Q: The target is a universal stress protein from Hyphomicrobiales, possibly a single domain of it: MYKHILLPTDGSDLSKAAVKHGIELAKTIGARVTALVVSTPLNSLVVDPSVVSSALDQYKALVAEQTAKYLDNVRNNALKAGVECSALCIEHDKPYEAIVDTAKKQGCDLVVMASHGLRGVSAILGSETLKVLTHTSVPILVYR

The starting design is this minibinder: KKVLVQPLRKNKQGNFYINYYIKDPDDTELYDDDPNPVFTAIFKSKEVMERFVKELAAPVVAYLEQLAQQ

The two are predicted to dock like this:
Amino acid sequence: MYKHILLPTDGSDLSKAAVKHGIELAKTIGARVTALVVSTPLNSLVVDPSVVSSALDQYKALVAEQTAKYLDNVRNNALKAGVECSALCIEHDKPYEAIVDTAKKQGCDLVVMASHGLRGVSAILGSETLKVLTHTSVPILVYR
Amino acid sequence: KKVLVQPLRKNKQGNFYINYYIKDPDDTELYDDDPNPVFTAIFKSKEVMERFVKELAAPVVAYLEQLAQQ
């Protein structure tokens, strides 16, 4: 019996919709959820050492504020659905590793994720989904 | 609208998958390559797929039927 669903998101509209579907599925089956935001480390986005550090700090604060607001919304939606919800934010340059590691550490037995994220093409299955599948035995329910 | 479930398939990488569709009531046929599933369940192995089918496939369909009524 499935009891703990991992709901990864990178902030894209499709992945946020997948989180909403995942909460409602959890309500239907009596499972709890862990929402996971995986964000790209800023160092991976900026390769020029001349970037002013105060601008970098301001960008980090904005991202953290947006993430916190989104996760508060997810927790509130889960509360309204009667679904137990934990929320995590992880910076990682390989989102599939963060997803696989979190599923193992939290004891998740199902992953519900979008077919693509912020960098996504409208392809049938994204490369992150296939990388997660390669590294875990947990079934993946992909929202398209 | 109604929920249609594609028969079990295997992709080129050897992974098993199941497609779920929400379609209009007069659209009763599934094509082998129908492009617009709402959800795809994908599995590393046959054993994982069999457990999912036994334990979760009916609840997934039930959720999708609720969604199709909205």

A: Every structure and outcome here is predicted by a model, and no binding has been measured.

Q: What happens when binder proline 37 goes to glutamine and tyrosine 63 to lysine?

A: The pair is a large predicted loss. Gln37 adds a hydrogen bond to target Arg144, but binder Thr40 loses its own bond to that arginine. Lys63 forms a salt bridge with target Glu24 while giving up the tyrosine's hydrogen bond and packing with target His21. The new polar contacts may not repay the old ones, though neither swap can be blamed individually.

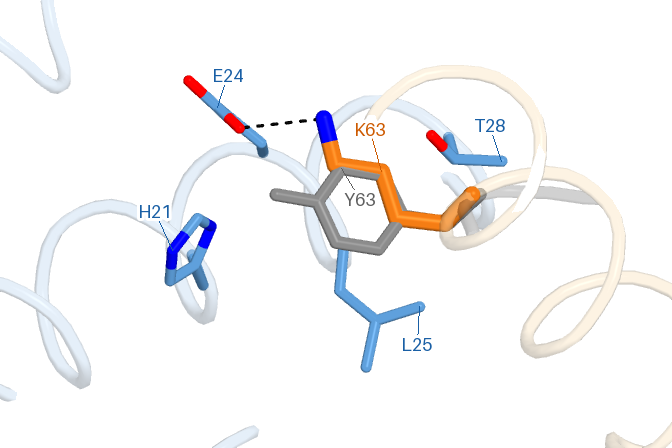
Tyrosine 63 to lysine near target His21 and Glu24, with the old side chain gray, the new one orange and target residues blue. Throughout, dashed lines are the polar contacts of just the one model drawn; a bond that most other predictions lack is treated as absent in the text.

Q: And isoleucine 42 to leucine, together with tyrosine 63 to lysine?

A: Predicted affinity is about the same, so the starting sequence remains the working design. Leu42 keeps the backbone hydrogen bond to target Ile140 and the packing against Leu125 and Leu133, while its side chain trades Ile140 for Val142. This time Lys63 holds on to target His21 as well as bridging to Glu24, which may explain why lysine is tolerated here.

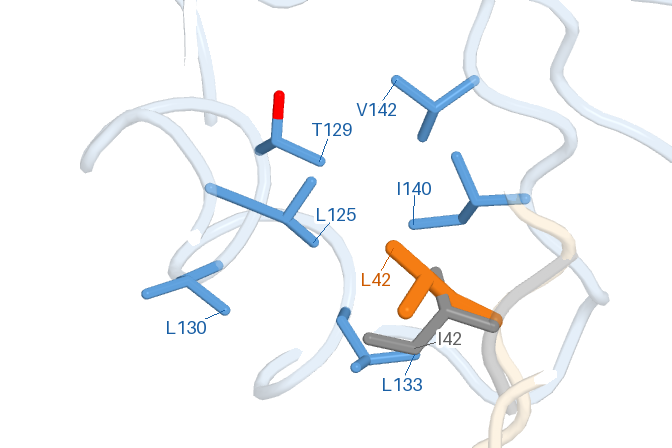
Isoleucine 42 to leucine among target Leu125, Leu133, Ile140 and Val142.

Q: What does threonine 40 to glutamate do?

A: It is expected to reduce affinity. This strand residue keeps its backbone bond to target Val142, and its hydrogen bond to Arg144 becomes a salt bridge. However, binder Phe39 loses touch with target Val142, and binder Ile42 shifts from Ile140 to Val142. The charge pair may not make up for disturbed packing nearby.

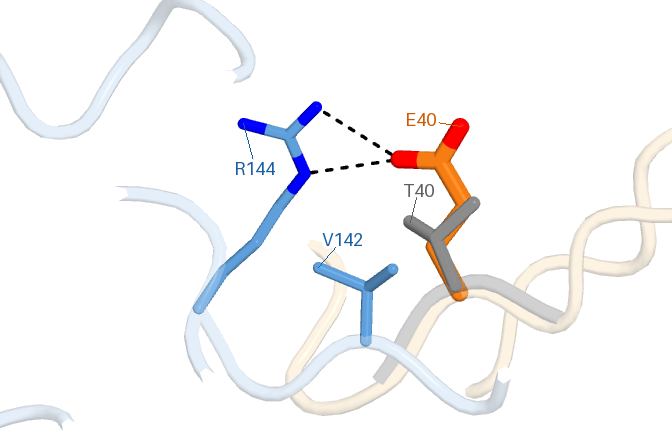
Threonine 40 to glutamate beside target Val142 and Arg144.

Q: How about phenylalanine 39 to methionine?

A: That variant is a poorer predicted binder. The ring reaches target His21, Leu141, Val142 and Tyr143, whereas methionine retains only Leu141. Neighboring binder residues also lose packing against target Ile140, Tyr143 and Arg144. A slim, flexible chain probably cannot fill the space that suits a broad aromatic ring.

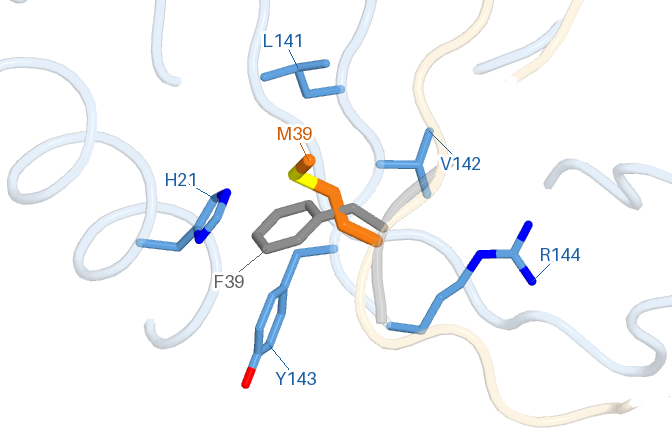
Phenylalanine 39 to methionine among target His21, Leu141, Val142 and Tyr143.

Q: What comes of lysine 44 to leucine with tyrosine 63 to asparagine?

A: This comes out far behind in the prediction, and the model cannot place the binder reliably, so the new contacts are unknown. Leucine cannot make the hydrogen bond from Lys44, in a loop, to the backbone of target Thr134. Asparagine is much shorter than the helix tyrosine that meets target His21 and Glu24. Either or both could matter.

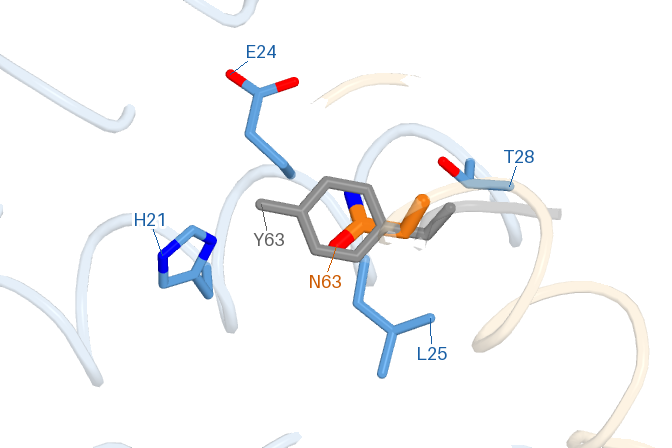
Tyrosine 63 to asparagine near target His21 and Glu24.

Q: And alanine 41 to valine?

A: The result is a predicted loss. Alanine only grazes target Ile140 and Leu141. Valine rests against Leu141, but binder Phe39, Ile42 and Leu56 lose contact with target Val142, Ile140 and Leu110, respectively. The extra bulk may nudge the surfaces apart.

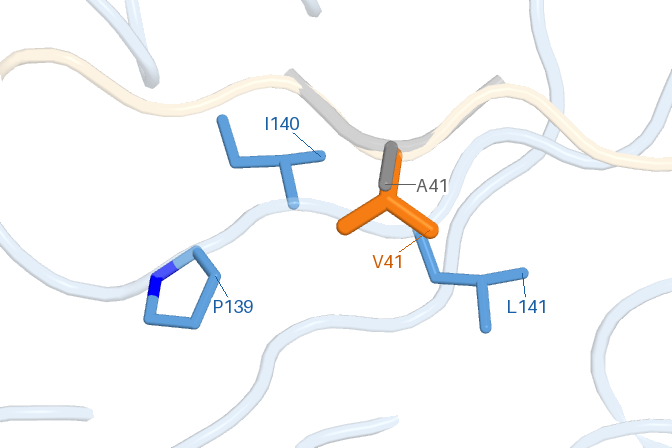
Alanine 41 to valine beside target Ile140 and Leu141.

Q: What about asparagine 15 to aspartate with proline 37 to isoleucine?

A: The pair is expected to enhance affinity, and both swaps enter the working design. Strand position 15 still lies against target Leu133, and loop position 37 against Arg144. Binder Lys44 exchanges its bond to target Thr134 for packing against Leu133, and binder Phe39 loses target Val142. These contacts do not explain the gain, and neither swap can take sole credit.

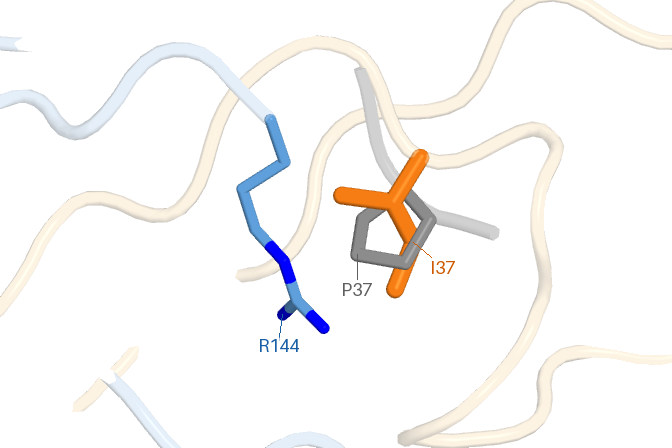
Proline 37 to isoleucine beside target Arg144.

Q: How does threonine 40 to isoleucine fare?

A: The prediction is essentially level, and threonine stays. The backbone bond to target Val142 persists, while packing against Arg144 replaces the side-chain hydrogen bond. Arginine has a nonpolar stem as well as a charged tip, so it can plausibly accommodate either partner.

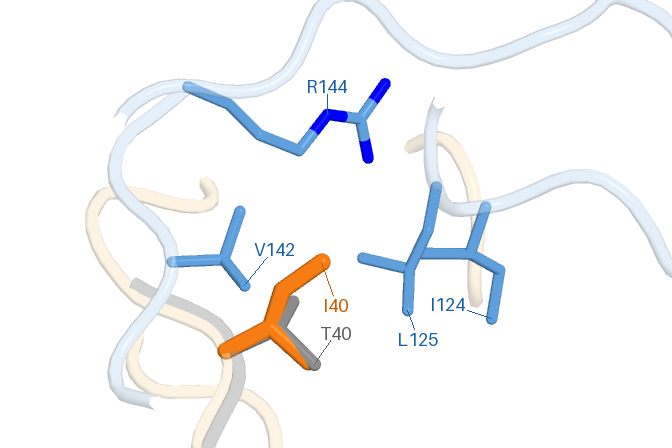
Threonine 40 to isoleucine near target Leu125, Val142 and Arg144.

Q: What follows from isoleucine 42 to glutamate and lysine 44 to methionine?

A: Together they give a large predicted loss. Glu42 keeps the backbone bond to target Ile140 and contact with Leu133, but loses side-chain packing against Leu125 and Ile140. Position 44 moves from target Leu133 to Thr136. Placing a charge in a hydrophobic patch is a likely cost, although the methionine may contribute.

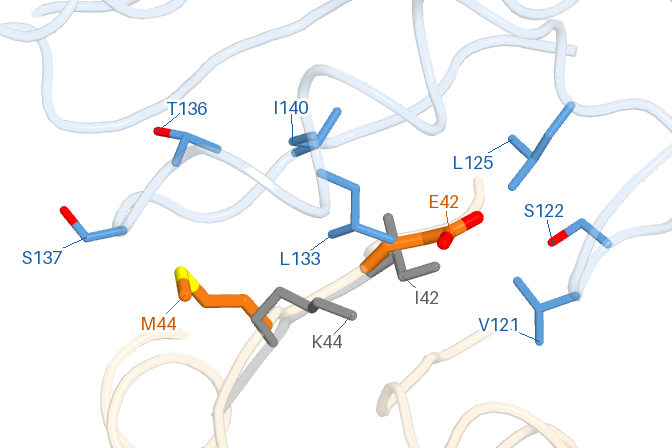
Isoleucine 42 to glutamate and lysine 44 to methionine near target Leu125, Leu133, Thr136 and Ile140.

Q: And tyrosine 63 to histidine?

A: Predicted affinity hardly moves, and tyrosine is retained. Histidine loses the packing against target His21 but still hydrogen-bonds to it and leans on Glu24. A smaller polar ring seems sufficient here.

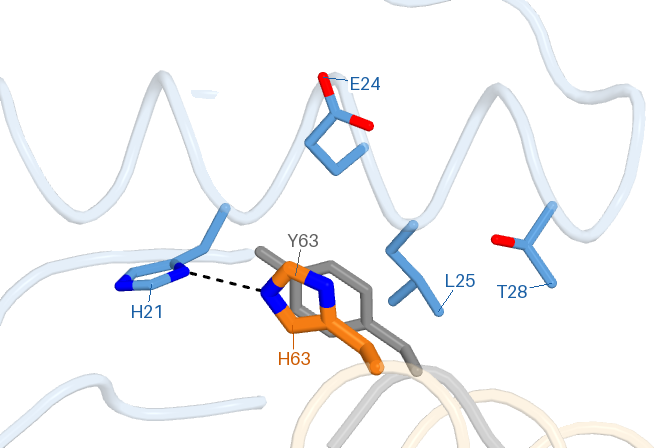
Tyrosine 63 to histidine near target His21 and Glu24.

Q: What is the effect of leucine 67 to glutamine?

A: It comes out behind in the prediction. Leucine, near the end of the binder's helix, sits against target His21, which glutamine only brushes. Binder Tyr63 gains contact with target Leu25, but that apparently does not replace the nonpolar cover on the histidine ring.

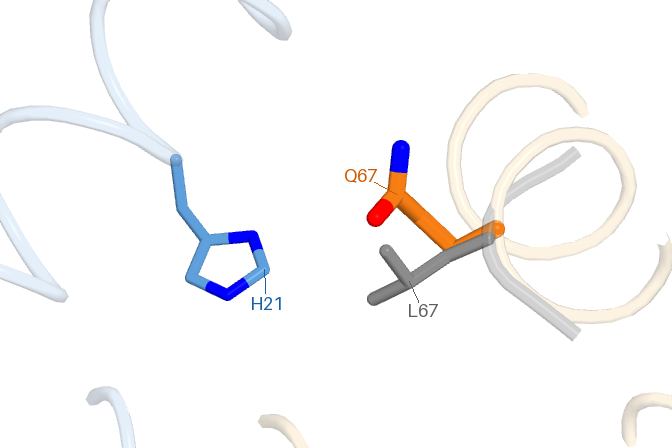
Leucine 67 to glutamine beside target His21.

Q: How about phenylalanine 43 to serine?

A: This is a better predicted binder, and Ser43 joins the working design. The ring at this strand position lay against target Pro139, while serine only skims Pro139 and Leu133. Meanwhile, Phe52 in the binder's helix gains contact with target Leu110. Removing bulk may let that helix settle more snugly.

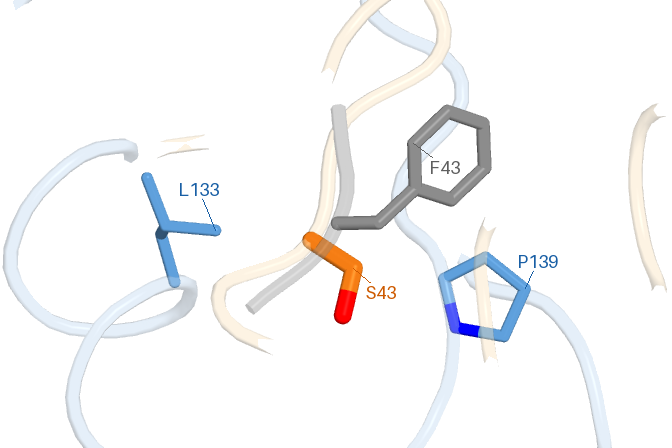
Phenylalanine 43 to serine near target Leu133 and Pro139.

Q: What happens with phenylalanine 39 to tyrosine and serine 43 to arginine?

A: The variant is expected to reduce affinity sharply. Tyr39 gains target Val142 but loses His21. Arg43 hydrogen-bonds to the backbones of target Leu133 and Thr136 and lies along Ser137, Val138 and Pro139. Yet binder Phe52 loses its backbone hydrogen bond with target Tyr2, and binder Leu56 leaves target Leu110. Either larger side chain could be displacing the helix, despite the added contacts.

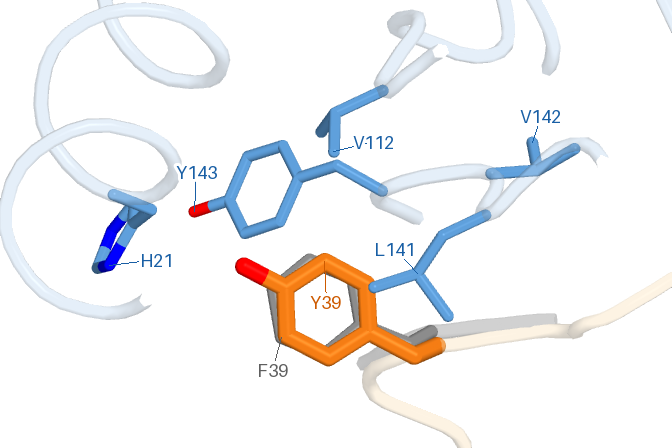
Phenylalanine 39 to tyrosine among target His21, Leu141, Val142 and Tyr143.

Q: And threonine 40 to glutamate, combined with glutamine 66 to lysine?

A: There is no appreciable predicted change, and neither swap is kept. Glu40 again holds the backbone bond to target Val142 and forms a salt bridge with Arg144. Gln66 only grazes target Thr28, and lysine finds no lasting partner. The earlier packing losses do not recur, but both the working design and position 66 differ, so the reason glutamate is now tolerated is unclear.

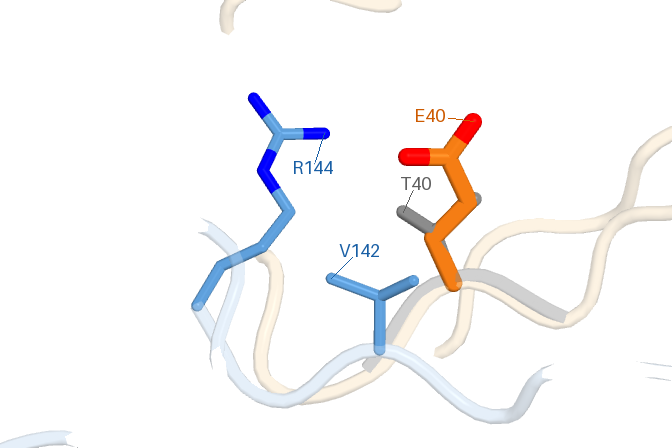
Threonine 40 to glutamate next to target Val142 and Arg144.

Q: What does aspartate 33 to glutamate do?

A: The prediction is much the same, so aspartate stays. The longer side chain reaches from its loop to rest against target Arg119, which aspartate scarcely meets. No salt bridge appears, and this contact between loops seems to add little.

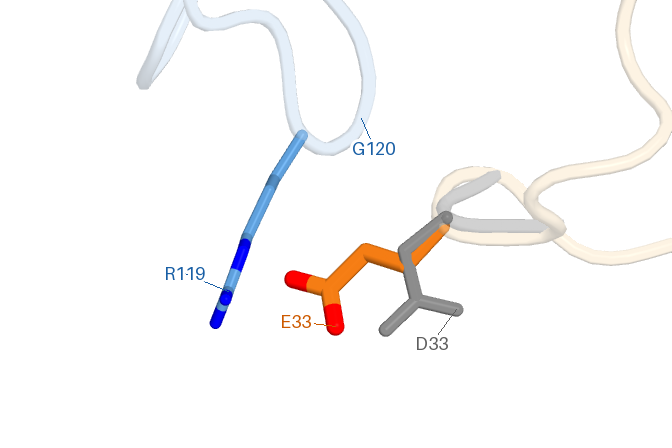
Aspartate 33 to glutamate near target Arg119 and Gly120.

Q: How does phenylalanine 52 to isoleucine turn out?

A: It draws roughly even in the prediction and is not adopted. Isoleucine keeps the packing against target Tyr2 and Pro139, but loses contact with Leu110 and the backbone hydrogen bond with Tyr2. Hydrophobic bulk may be enough here, which also cautions against attributing the serine's gain to the Leu110 contact alone.

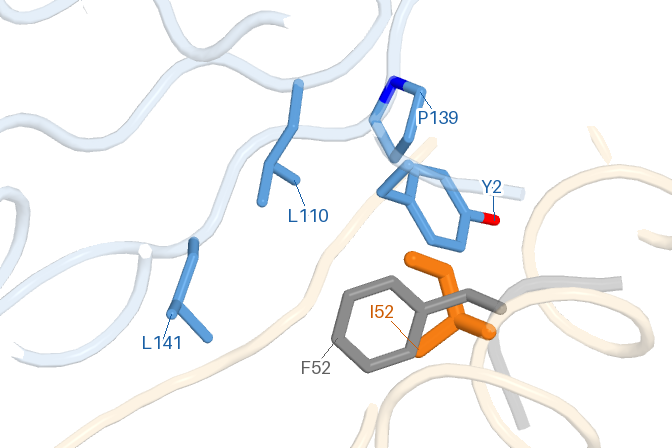
Phenylalanine 52 to isoleucine among target Tyr2, Leu110 and Pro139.

Q: Which design is best overall?

A: It carries asparagine 15 to aspartate, proline 37 to isoleucine and phenylalanine 43 to serine. It is a far better predicted binder than the start, with a confidently modelled interface. Its sequence is: KKVLVQPLRKNKQGDFYINYYIKDPDDTELYDDDPNIVFTAISKSKEVMERFVKELAAPVVAYLEQLAQQ

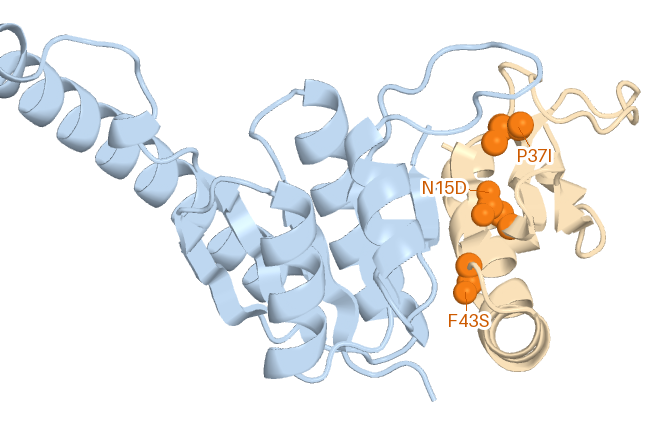
The final complex, with the target pale blue, the binder pale orange and the side chains that differ from the start as orange spheres.

Q: What does this target want from a binder?

A: The predictions favor a strand paired with the target's own, with binder Val38, Thr40 and Ile42 making backbone bonds to target Arg144, Val142 and Ile140. Along that strand, they prefer phenylalanine at 39, isoleucine or leucine at 42 toward target Leu133, and small residues at 41 and 43. Position 40 accepts threonine or isoleucine, while glutamate brings no predicted gain. Asp15 and Ile37 are supported only as a pair.

They also favor a helix with hydrophobic residues at 48, 52, 56, 59 and 60, covering target Pro139, Tyr2, Leu110, Ile29 and Leu25. Near target His21, position 63 suits a hydrogen-bonding side chain such as tyrosine or histidine, and leucine is preferred to glutamine at 67.

They argue against methionine at 39 and added bulk at 41 and, from paired swaps only, against charge at 42 or tyrosine at 39 with arginine at 43. In these models, a new salt bridge or hydrogen bond does not rescue a design that gives up its existing packing.